# Shaping a nanobody against a bacterial nucleotidyltransferase domain

The target is a bacterial polymerase beta nucleotidyltransferase domain-containing protein.

Target sequence: MNELHKIKQIIIRVLEKENFSCEEVILFGSRARKDFREDSDWDILVIVKEGLNHEQKKKLWYEIYTALHKEFPISSFDLILKSKSVYEEEKLVVNTISNEAYIEGIKL

Starting nanobody, numbered sequentially: EVQLVESGGGLVQAGGSLGLSCSASGLTFSDYFMGWYRQAPGKQREFVARIDPGGTTYYADTVKGRFTISRDNAKNTVYLQMNSLKPEDTAVYYCSSKGYPSPKYWGQGTLVTVSS

Predicted starting complex, target first:
Amino acid sequence: MNELHKIKQIIIRVLEKENFSCEEVILFGSRARKDFREDSDWDILVIVKEGLNHEQKKKLWYEIYTALHKEFPISSFDLILKSKSVYEEEKLVVNTISNEAYIEGIKL
Amino acid sequence: EVQLVESGGGLVQAGGSLGLSCSASGLTFSDYFMGWYRQAPGKQREFVARIDPGGTTYYADTVKGRFTISRDNAKNTVYLQMNSLKPEDTAVYYCSSKGYPSPKYWGQGTLVTVSS
């Protein structure tokens, strides 16, 4: 049971509390590539099954970010939320976060 | 544009105290996670303290019990009260901010020197 497993479980718990369903959680960026500094952010893409408007994204972002820092107070996170439909459309479009996550991300 | 401006750094004797401030502009301050980091010469920047929008605080083990982070949302300001200072606390102290959907922002830093 590693940090990544705990990160996923926290995210699922928050999503379920707010009546959203987790499709996938993907670690990307320098930590997925293993070329990070100690103070590098954890870049996390959270994919939810349902559609998300701006206000829902903001609320979920805040709730997830708070819950993650409660468990991992020293770590810094760069958290991005996307619906499954947006992720599926974007993952083959170069220079998107979804493409980066798709190519080199680690599914948690 | 987001700007974070630290102040309060200076020279202090070991065992002494010093208060740092960070004024924030260009953001909705009450929504932001605010933090302090420090960097000693030749070392990597390290986490010192963080305060959530709701006021919950977190500290690095090396400063726990000696440092206190606080915020004043009416003044758009985050504070770091540093007590029982040690020479190892000598560093440039940086204010940071993180909120939705902005990238992480950093201040210019303020130097704290703790003499033995």

Every structure and binding effect here is computed rather than measured, so even the plausible ones remain predictions.

## CDR3 and its CDR2 partners

Round 1 makes two mutations in the binder's CDR3, Y100F and K104R. Y100 lies against the target's helical residues H54, K57, K58 and W61, while K104 hydrogen-bonds to target S76. Predicted binding is improved, and the pair becomes the baseline.

F100 keeps the old neighbors and adds target Y62, including a hydrogen bond from its own backbone. R104 forms a salt bridge with target D41 and a hydrogen bond with Y65. In the binder's framework, Y37 gains a hydrogen bond to target S76, and Q44 gains one to the backbone of target E38. Arginine's broad charged tip may reach partners that lysine misses, but the two mutations share the credit.

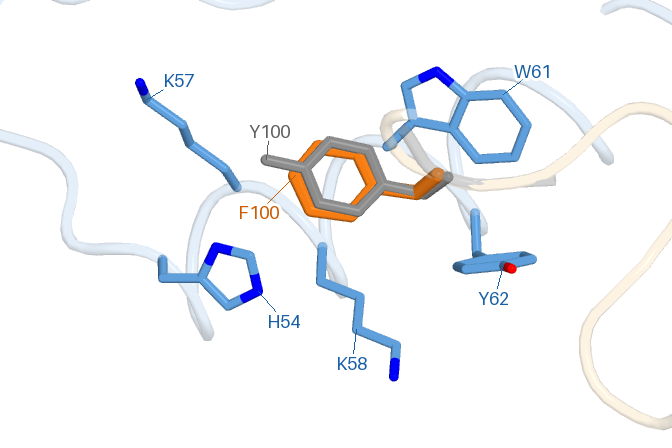
Binder Y100F among target H54, K57, K58, W61 and Y62, with the old side chain gray, the new one orange and the target's residues blue. Each close-up shows one of several predicted models, with close polar atoms joined by dashes; the description keeps to bonds found in a majority of the models.

Round 2 pairs R50K in CDR2 with G99H in CDR3. R50 rests against target H69 and hydrogen-bonds to the backbone of P73 and S75, while G99 only grazes target W61 and Y62. Predicted binding is sharply reduced, and the variant has no reliable docked position. Lysine may be unable to span both backbone groups, or histidine may crowd a spot where glycine fits.

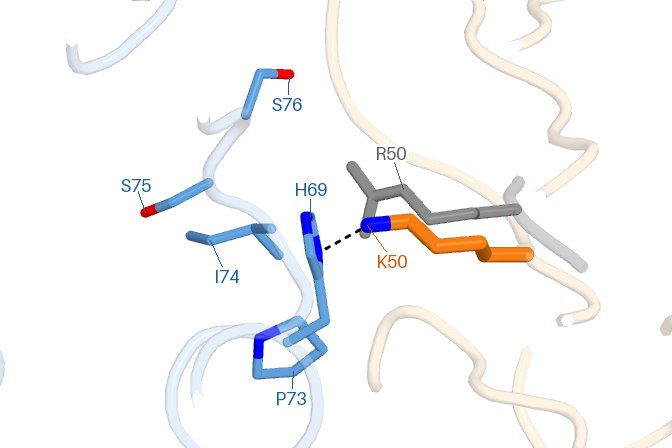
Binder R50K beside target H69, P73, I74, S75 and S76.

Round 3 tries F100I alone, replacing the ring that contacts target H54, K57, K58, W61 and Y62. The result is a large reduction in predicted binding, with no trustworthy arrangement of the complex. Isoleucine is also hydrophobic, so greasiness appears insufficient. A flat ring probably covers the target's aromatics and lysine stems better than a short, branched chain.

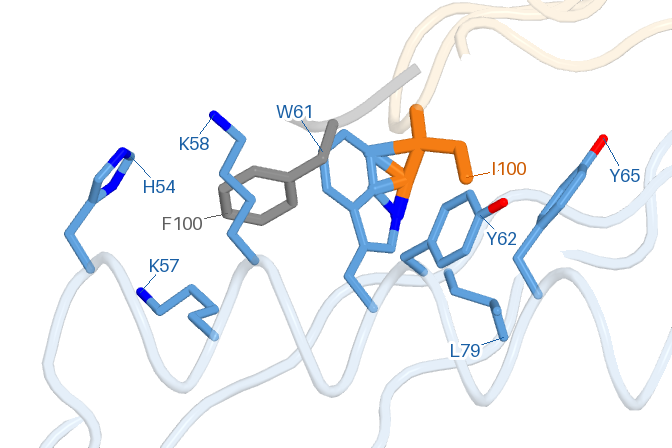
Binder F100I with target H54, K57, K58, W61, Y62, Y65 and L79.

In round 4, CDR2 receives R50P and Y58K. Both original residues touch target H69. R50 also bonds to the P73 and S75 backbone, and Y58 leans on P73. Predicted binding is reduced.

P50 still meets H69, but proline cannot donate those hydrogen bonds, and the binder's new K58 only brushes target K70 and P73. The bonds from binder Y37 and Q44 disappear, and R104 loses target D41 while picking up S76. A looser hold on the target's loop may be shifting the wider interface.

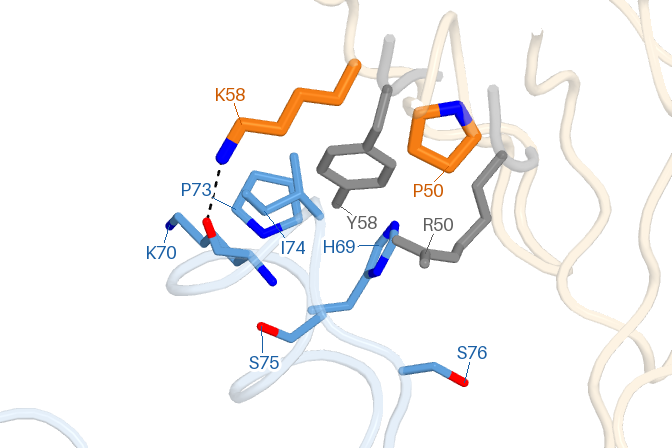
Binder R50P and Y58K near target H69, K70, P73, I74, S75 and S76.

Round 5 introduces F100N, again replacing the ring against the target's H54 to Y62 stretch. Predicted binding is greatly reduced, and the binder's placement becomes uncertain. Asparagine is flat at its tip but small and polar, so it likely fails, as isoleucine does, to supply a broad aromatic face.

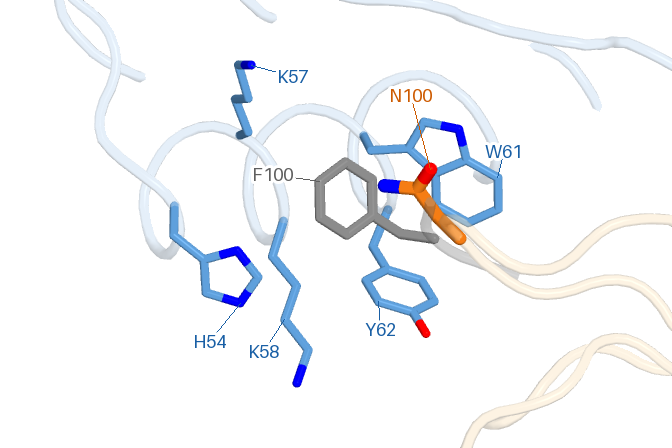
Binder F100N facing target H54, K57, K58, W61 and Y62.

## The CDR1 and CDR2 rim

Round 6 tests Y59L, at a CDR2 residue that makes only glancing contact with target I74. Predicted binding is essentially unchanged, so the baseline keeps its tyrosine. L59 has no lasting contact with the target, suggesting that this position contributes little. Binder R50 gains a hydrogen bond to target H69, without evident benefit.

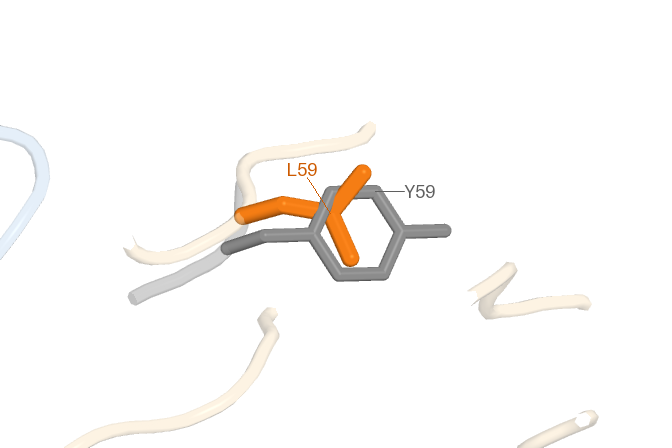
Binder Y59L, with no target residue close enough to be drawn.

Round 7 combines Y32N in CDR1 with Y58Q in CDR2. Y32 has no persistent target contact, while Y58 sits against target H69 and P73. This time predicted binding is improved, and both mutations join the baseline.

Q58 keeps both neighbors and adds a hydrogen bond to the H69 backbone, while N32 lightly touches target Y62. Binder Q44 settles against target E38, although F100 loses its backbone bond to Y62. Glutamine's flexible amide plausibly suits the exposed backbone at the helix end, but neither mutation is tested alone.

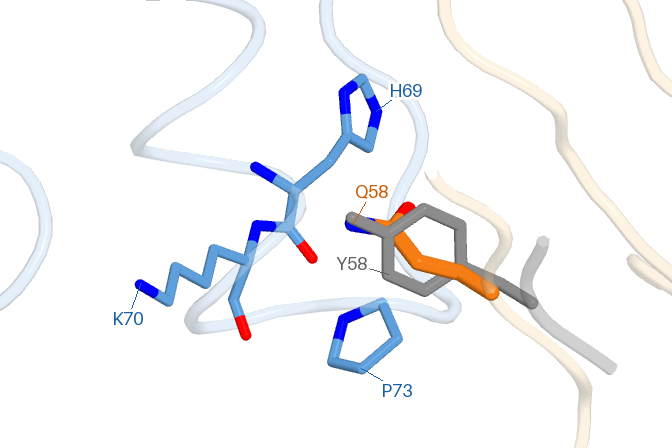
Binder Y58Q next to target H69, K70 and P73.

## Around target D78 and D41

Round 8 brings Q58T and K98R. Binder Q58 contacts target P73 and bonds to the H69 backbone. K98, in CDR3, lies along target W61 and Y65 and forms a salt bridge with D78. Predicted binding is reduced relative to the new baseline.

R98 retains the lysine's partners, but T58 reaches only P73. Binder Y37 and Q44 lose their hydrogen bonds, R50 loses its bond to target S75, and R104 gains one to S76. Threonine may be too short, though the arginine could also be responsible.

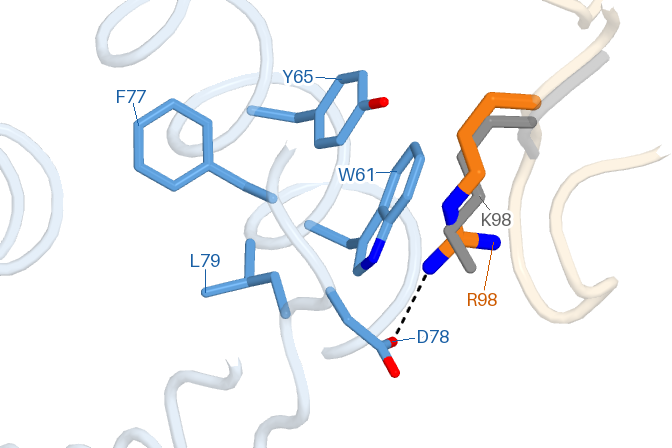
Binder K98R among target W61, Y65, F77, D78 and L79.

Round 9 applies F100Y and R104K, restoring the starting residues. In the baseline, F100 covers the target's H54 to Y62 patch, and R104 engages target D41 and Y65. With the reversal, predicted binding is reduced.

Y100 touches the same residues as phenylalanine, whereas K104 gives up D41 and Y65 for a faint contact with S76. The hydrogen bonds from binder Y37 and Q44 vanish too. This points toward arginine as the more useful half of round 1, although the two positions again change together.

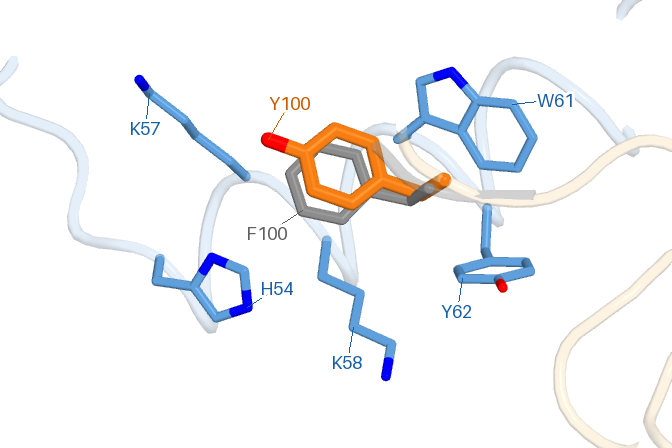
Binder F100Y against target H54, K57, K58, W61 and Y62.

Round 10 couples R50H with K98R. Binder R50 holds target H69 and the P73 and S75 backbone, while K98 contacts target W61, Y65 and D78. Predicted binding is reduced by a wide margin.

R98 keeps those partners and adds a salt bridge to target D41, and R104 bonds to S76. H50 touches and hydrogen-bonds to H69 but misses the loop backbone, and binder Y37, Q44 and Q58 all lose hydrogen bonds. Histidine probably lacks the necessary reach, and an extra salt bridge does not rescue the pair.

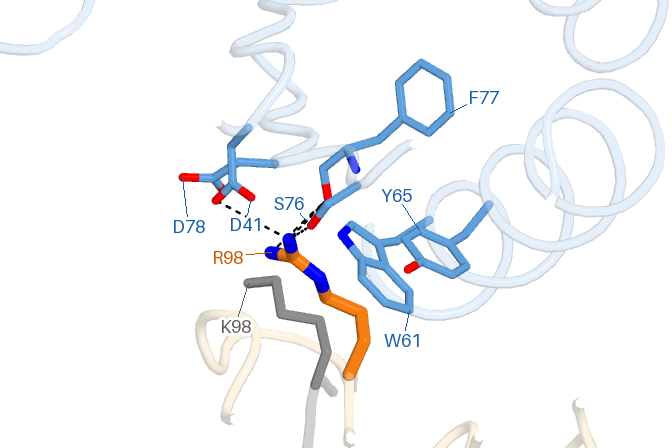
Binder K98R with target D41, W61, Y65, S76, F77 and D78.

Round 11 isolates K98R, changing only the lysine that runs past target W61 and Y65 to D78. Predicted binding is reduced. Arginine has the same partners and keeps the salt bridge, so the contacts do not explain the loss. Its bulkier tip may fit less comfortably, and it may account for part of the decline in rounds 8 and 10.

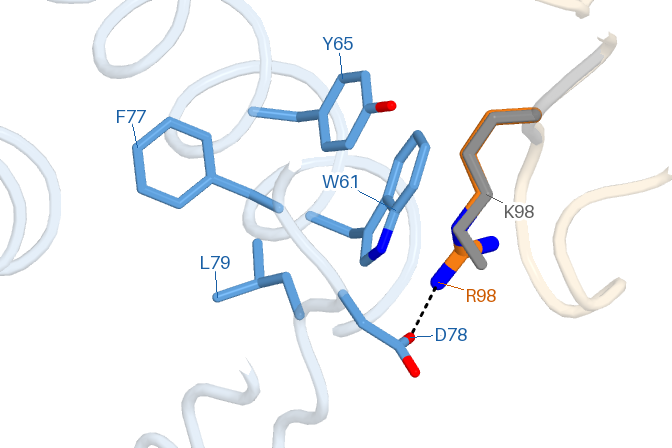
Binder K98R beside target W61, Y65, F77, D78 and L79.

## The aromatic face of the target helix

Round 12 makes F33H and G99D. F33, in CDR1, nestles against target W61, Y62, Y65 and T66, while G99 skims W61 and Y62. Predicted binding is strongly reduced, and no convincing complex emerges. Both mutations bring polarity to an aromatic surface, and either could be at fault. As in round 2, a side chain at position 99 may simply lack room.

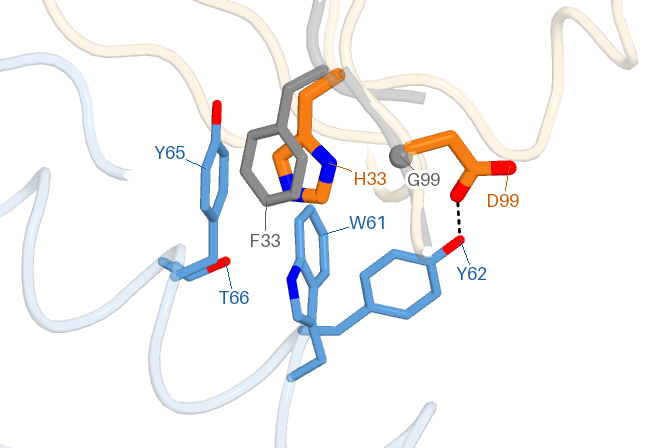
Binder F33H and G99D by target W61, Y62, Y65 and T66.

Round 13 joins D52F to F100I. D52, in CDR2, has marginal contact with target T66, while F100 spans the patch around target W61. Again predicted binding is much reduced, leaving the docking unresolved. F100I was enough to do this in round 3, so we learn little about D52F except that it does not compensate.

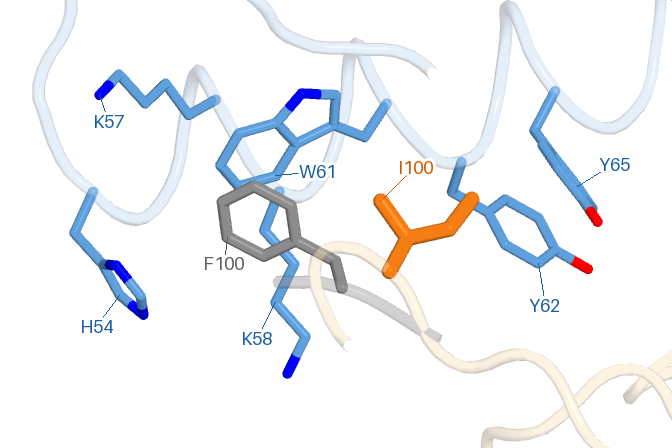
Binder F100I near target H54, K57, K58, W61, Y62 and Y65.

Round 14 introduces F33S and F100T, replacing two binder rings that both contact target W61 and Y62. A steep reduction in predicted binding follows, with no dependable binding geometry. Two small hydroxyl-bearing side chains probably leave much of the aromatic face uncovered, though their separate costs are unknown.

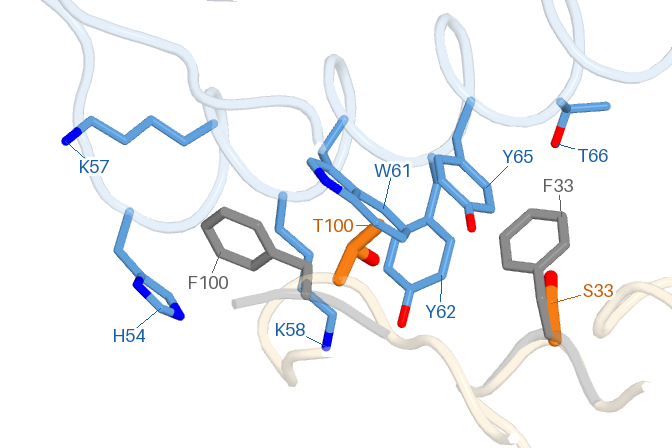
Binder F100T and F33S, laid onto the earlier design's pose, with target H54, K57, K58, W61, Y62, Y65 and T66.

Round 15 tests K98T with F100A. Binder K98 supplies the salt bridge to target D78, and both old side chains touch target W61. Predicted binding is heavily reduced, and the binder cannot be placed with confidence. Threonine has neither lysine's charge nor its length, and alanine removes the ring, so CDR3 likely loses two anchors at once.

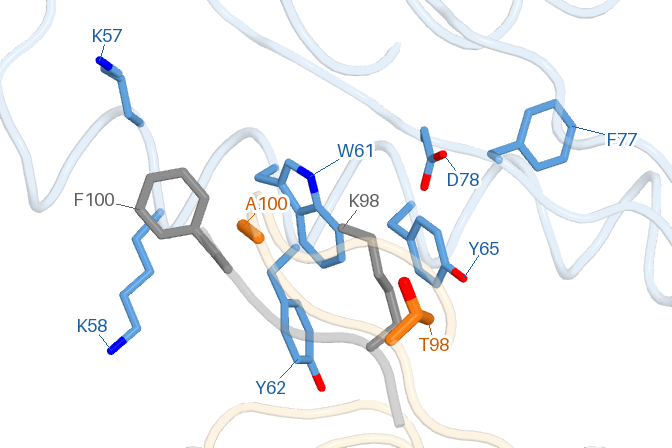
Binder F100A and K98T amid target K57, K58, W61, Y62, Y65, F77 and D78.

In round 16, the mutations are F33I and K98N. Binder F33 covers target W61, Y62, Y65 and T66, and K98 shares W61 and Y65 while pairing with D78. Predicted binding is far below the baseline's.

Both replacements still touch W61 and Y65, but I33 loses Y62 and T66, and neutral N98 has no salt bridge. Binder Y37 and Q44 lose their hydrogen bonds, as does R50 with target S75. Reduced coverage and the missing charge are both plausible causes.

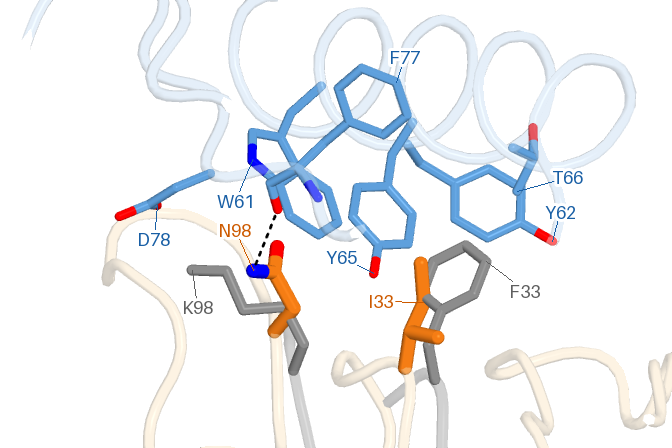
Binder K98N and F33I with target W61, Y62, Y65, T66, F77 and D78.

## The edge near target T66

Round 17 makes the single mutation D52E, lengthening a binder side chain that just reaches target T66. Predicted binding is improved, and the mutation is kept.

E52 lightly touches both T66 and H69. Meanwhile, binder P53 leaves target Y62, and Q58 loses its contact and hydrogen bond with H69. The longer acid may sit more comfortably near the histidine, but these contacts do not clearly explain the gain.

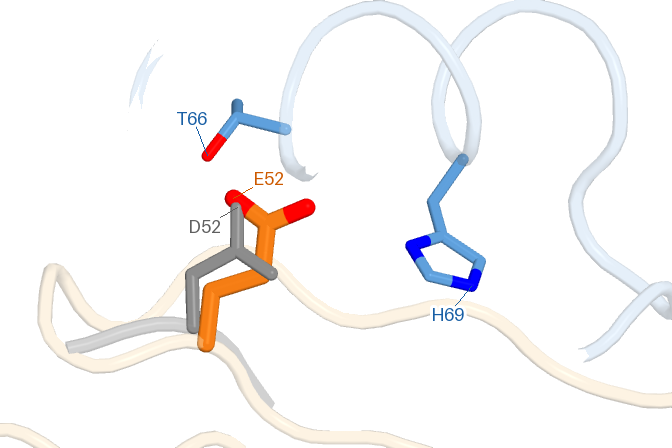
Binder D52E beside target T66 and H69.

## What this target wants

The best design carries Y32N, D52E, Y58Q, Y100F and K104R. Its predicted binding is greatly improved over the start, and its interface is modelled with confidence.

Final sequence: EVQLVESGGGLVQAGGSLGLSCSASGLTFSDNFMGWYRQAPGKQREFVARIEPGGTTQYADTVKGRFTISRDNAKNTVYLQMNSLKPEDTAVYYCSSKGFPSPRYWGQGTLVTVSS

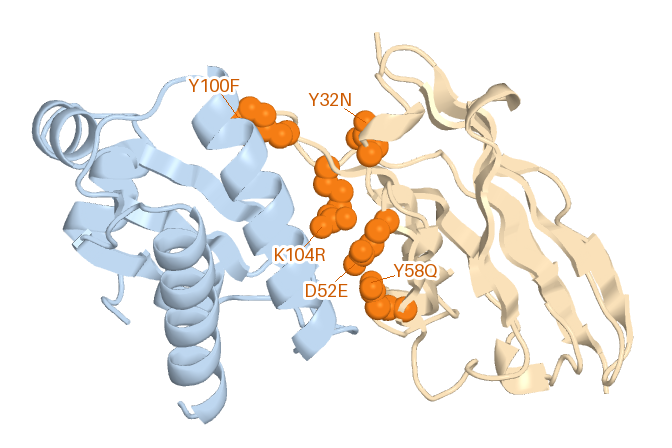
The whole final complex, with the target pale blue, the binder pale orange and side chains that differ from the start as orange spheres.

The predictions favor aromatic rings against the target helix around W61, Y62 and Y65. Binder position 100 gives the clearest evidence: phenylalanine and tyrosine both fit, while isoleucine or asparagine alone causes a large predicted loss. F33 and G99 also look worth keeping, although they are only ever changed alongside other residues.

Around that core, the predictions favor specific positive side chains on the binder: lysine at 98 for target D78, arginine at 104 for D41 and Y65, and arginine at 50 for H69 and the P73 and S75 backbone. Lysine and arginine should not be treated as interchangeable.

At the rim, they favor glutamate at binder position 52 and the N32 and Q58 pair, while position 59 tolerates leucine. The final model also uses binder D31 against target K58, and framework residues Y37, Q44, R45 and F47 against target S76, E38, D39 and I74, respectively. None of these is mutated, so their importance is untested.

The changes to avoid, by these predictions, are shrinking the central rings, adding bulk or charge at 99, shortening R50 and replacing K98, even with a residue that keeps its salt bridge.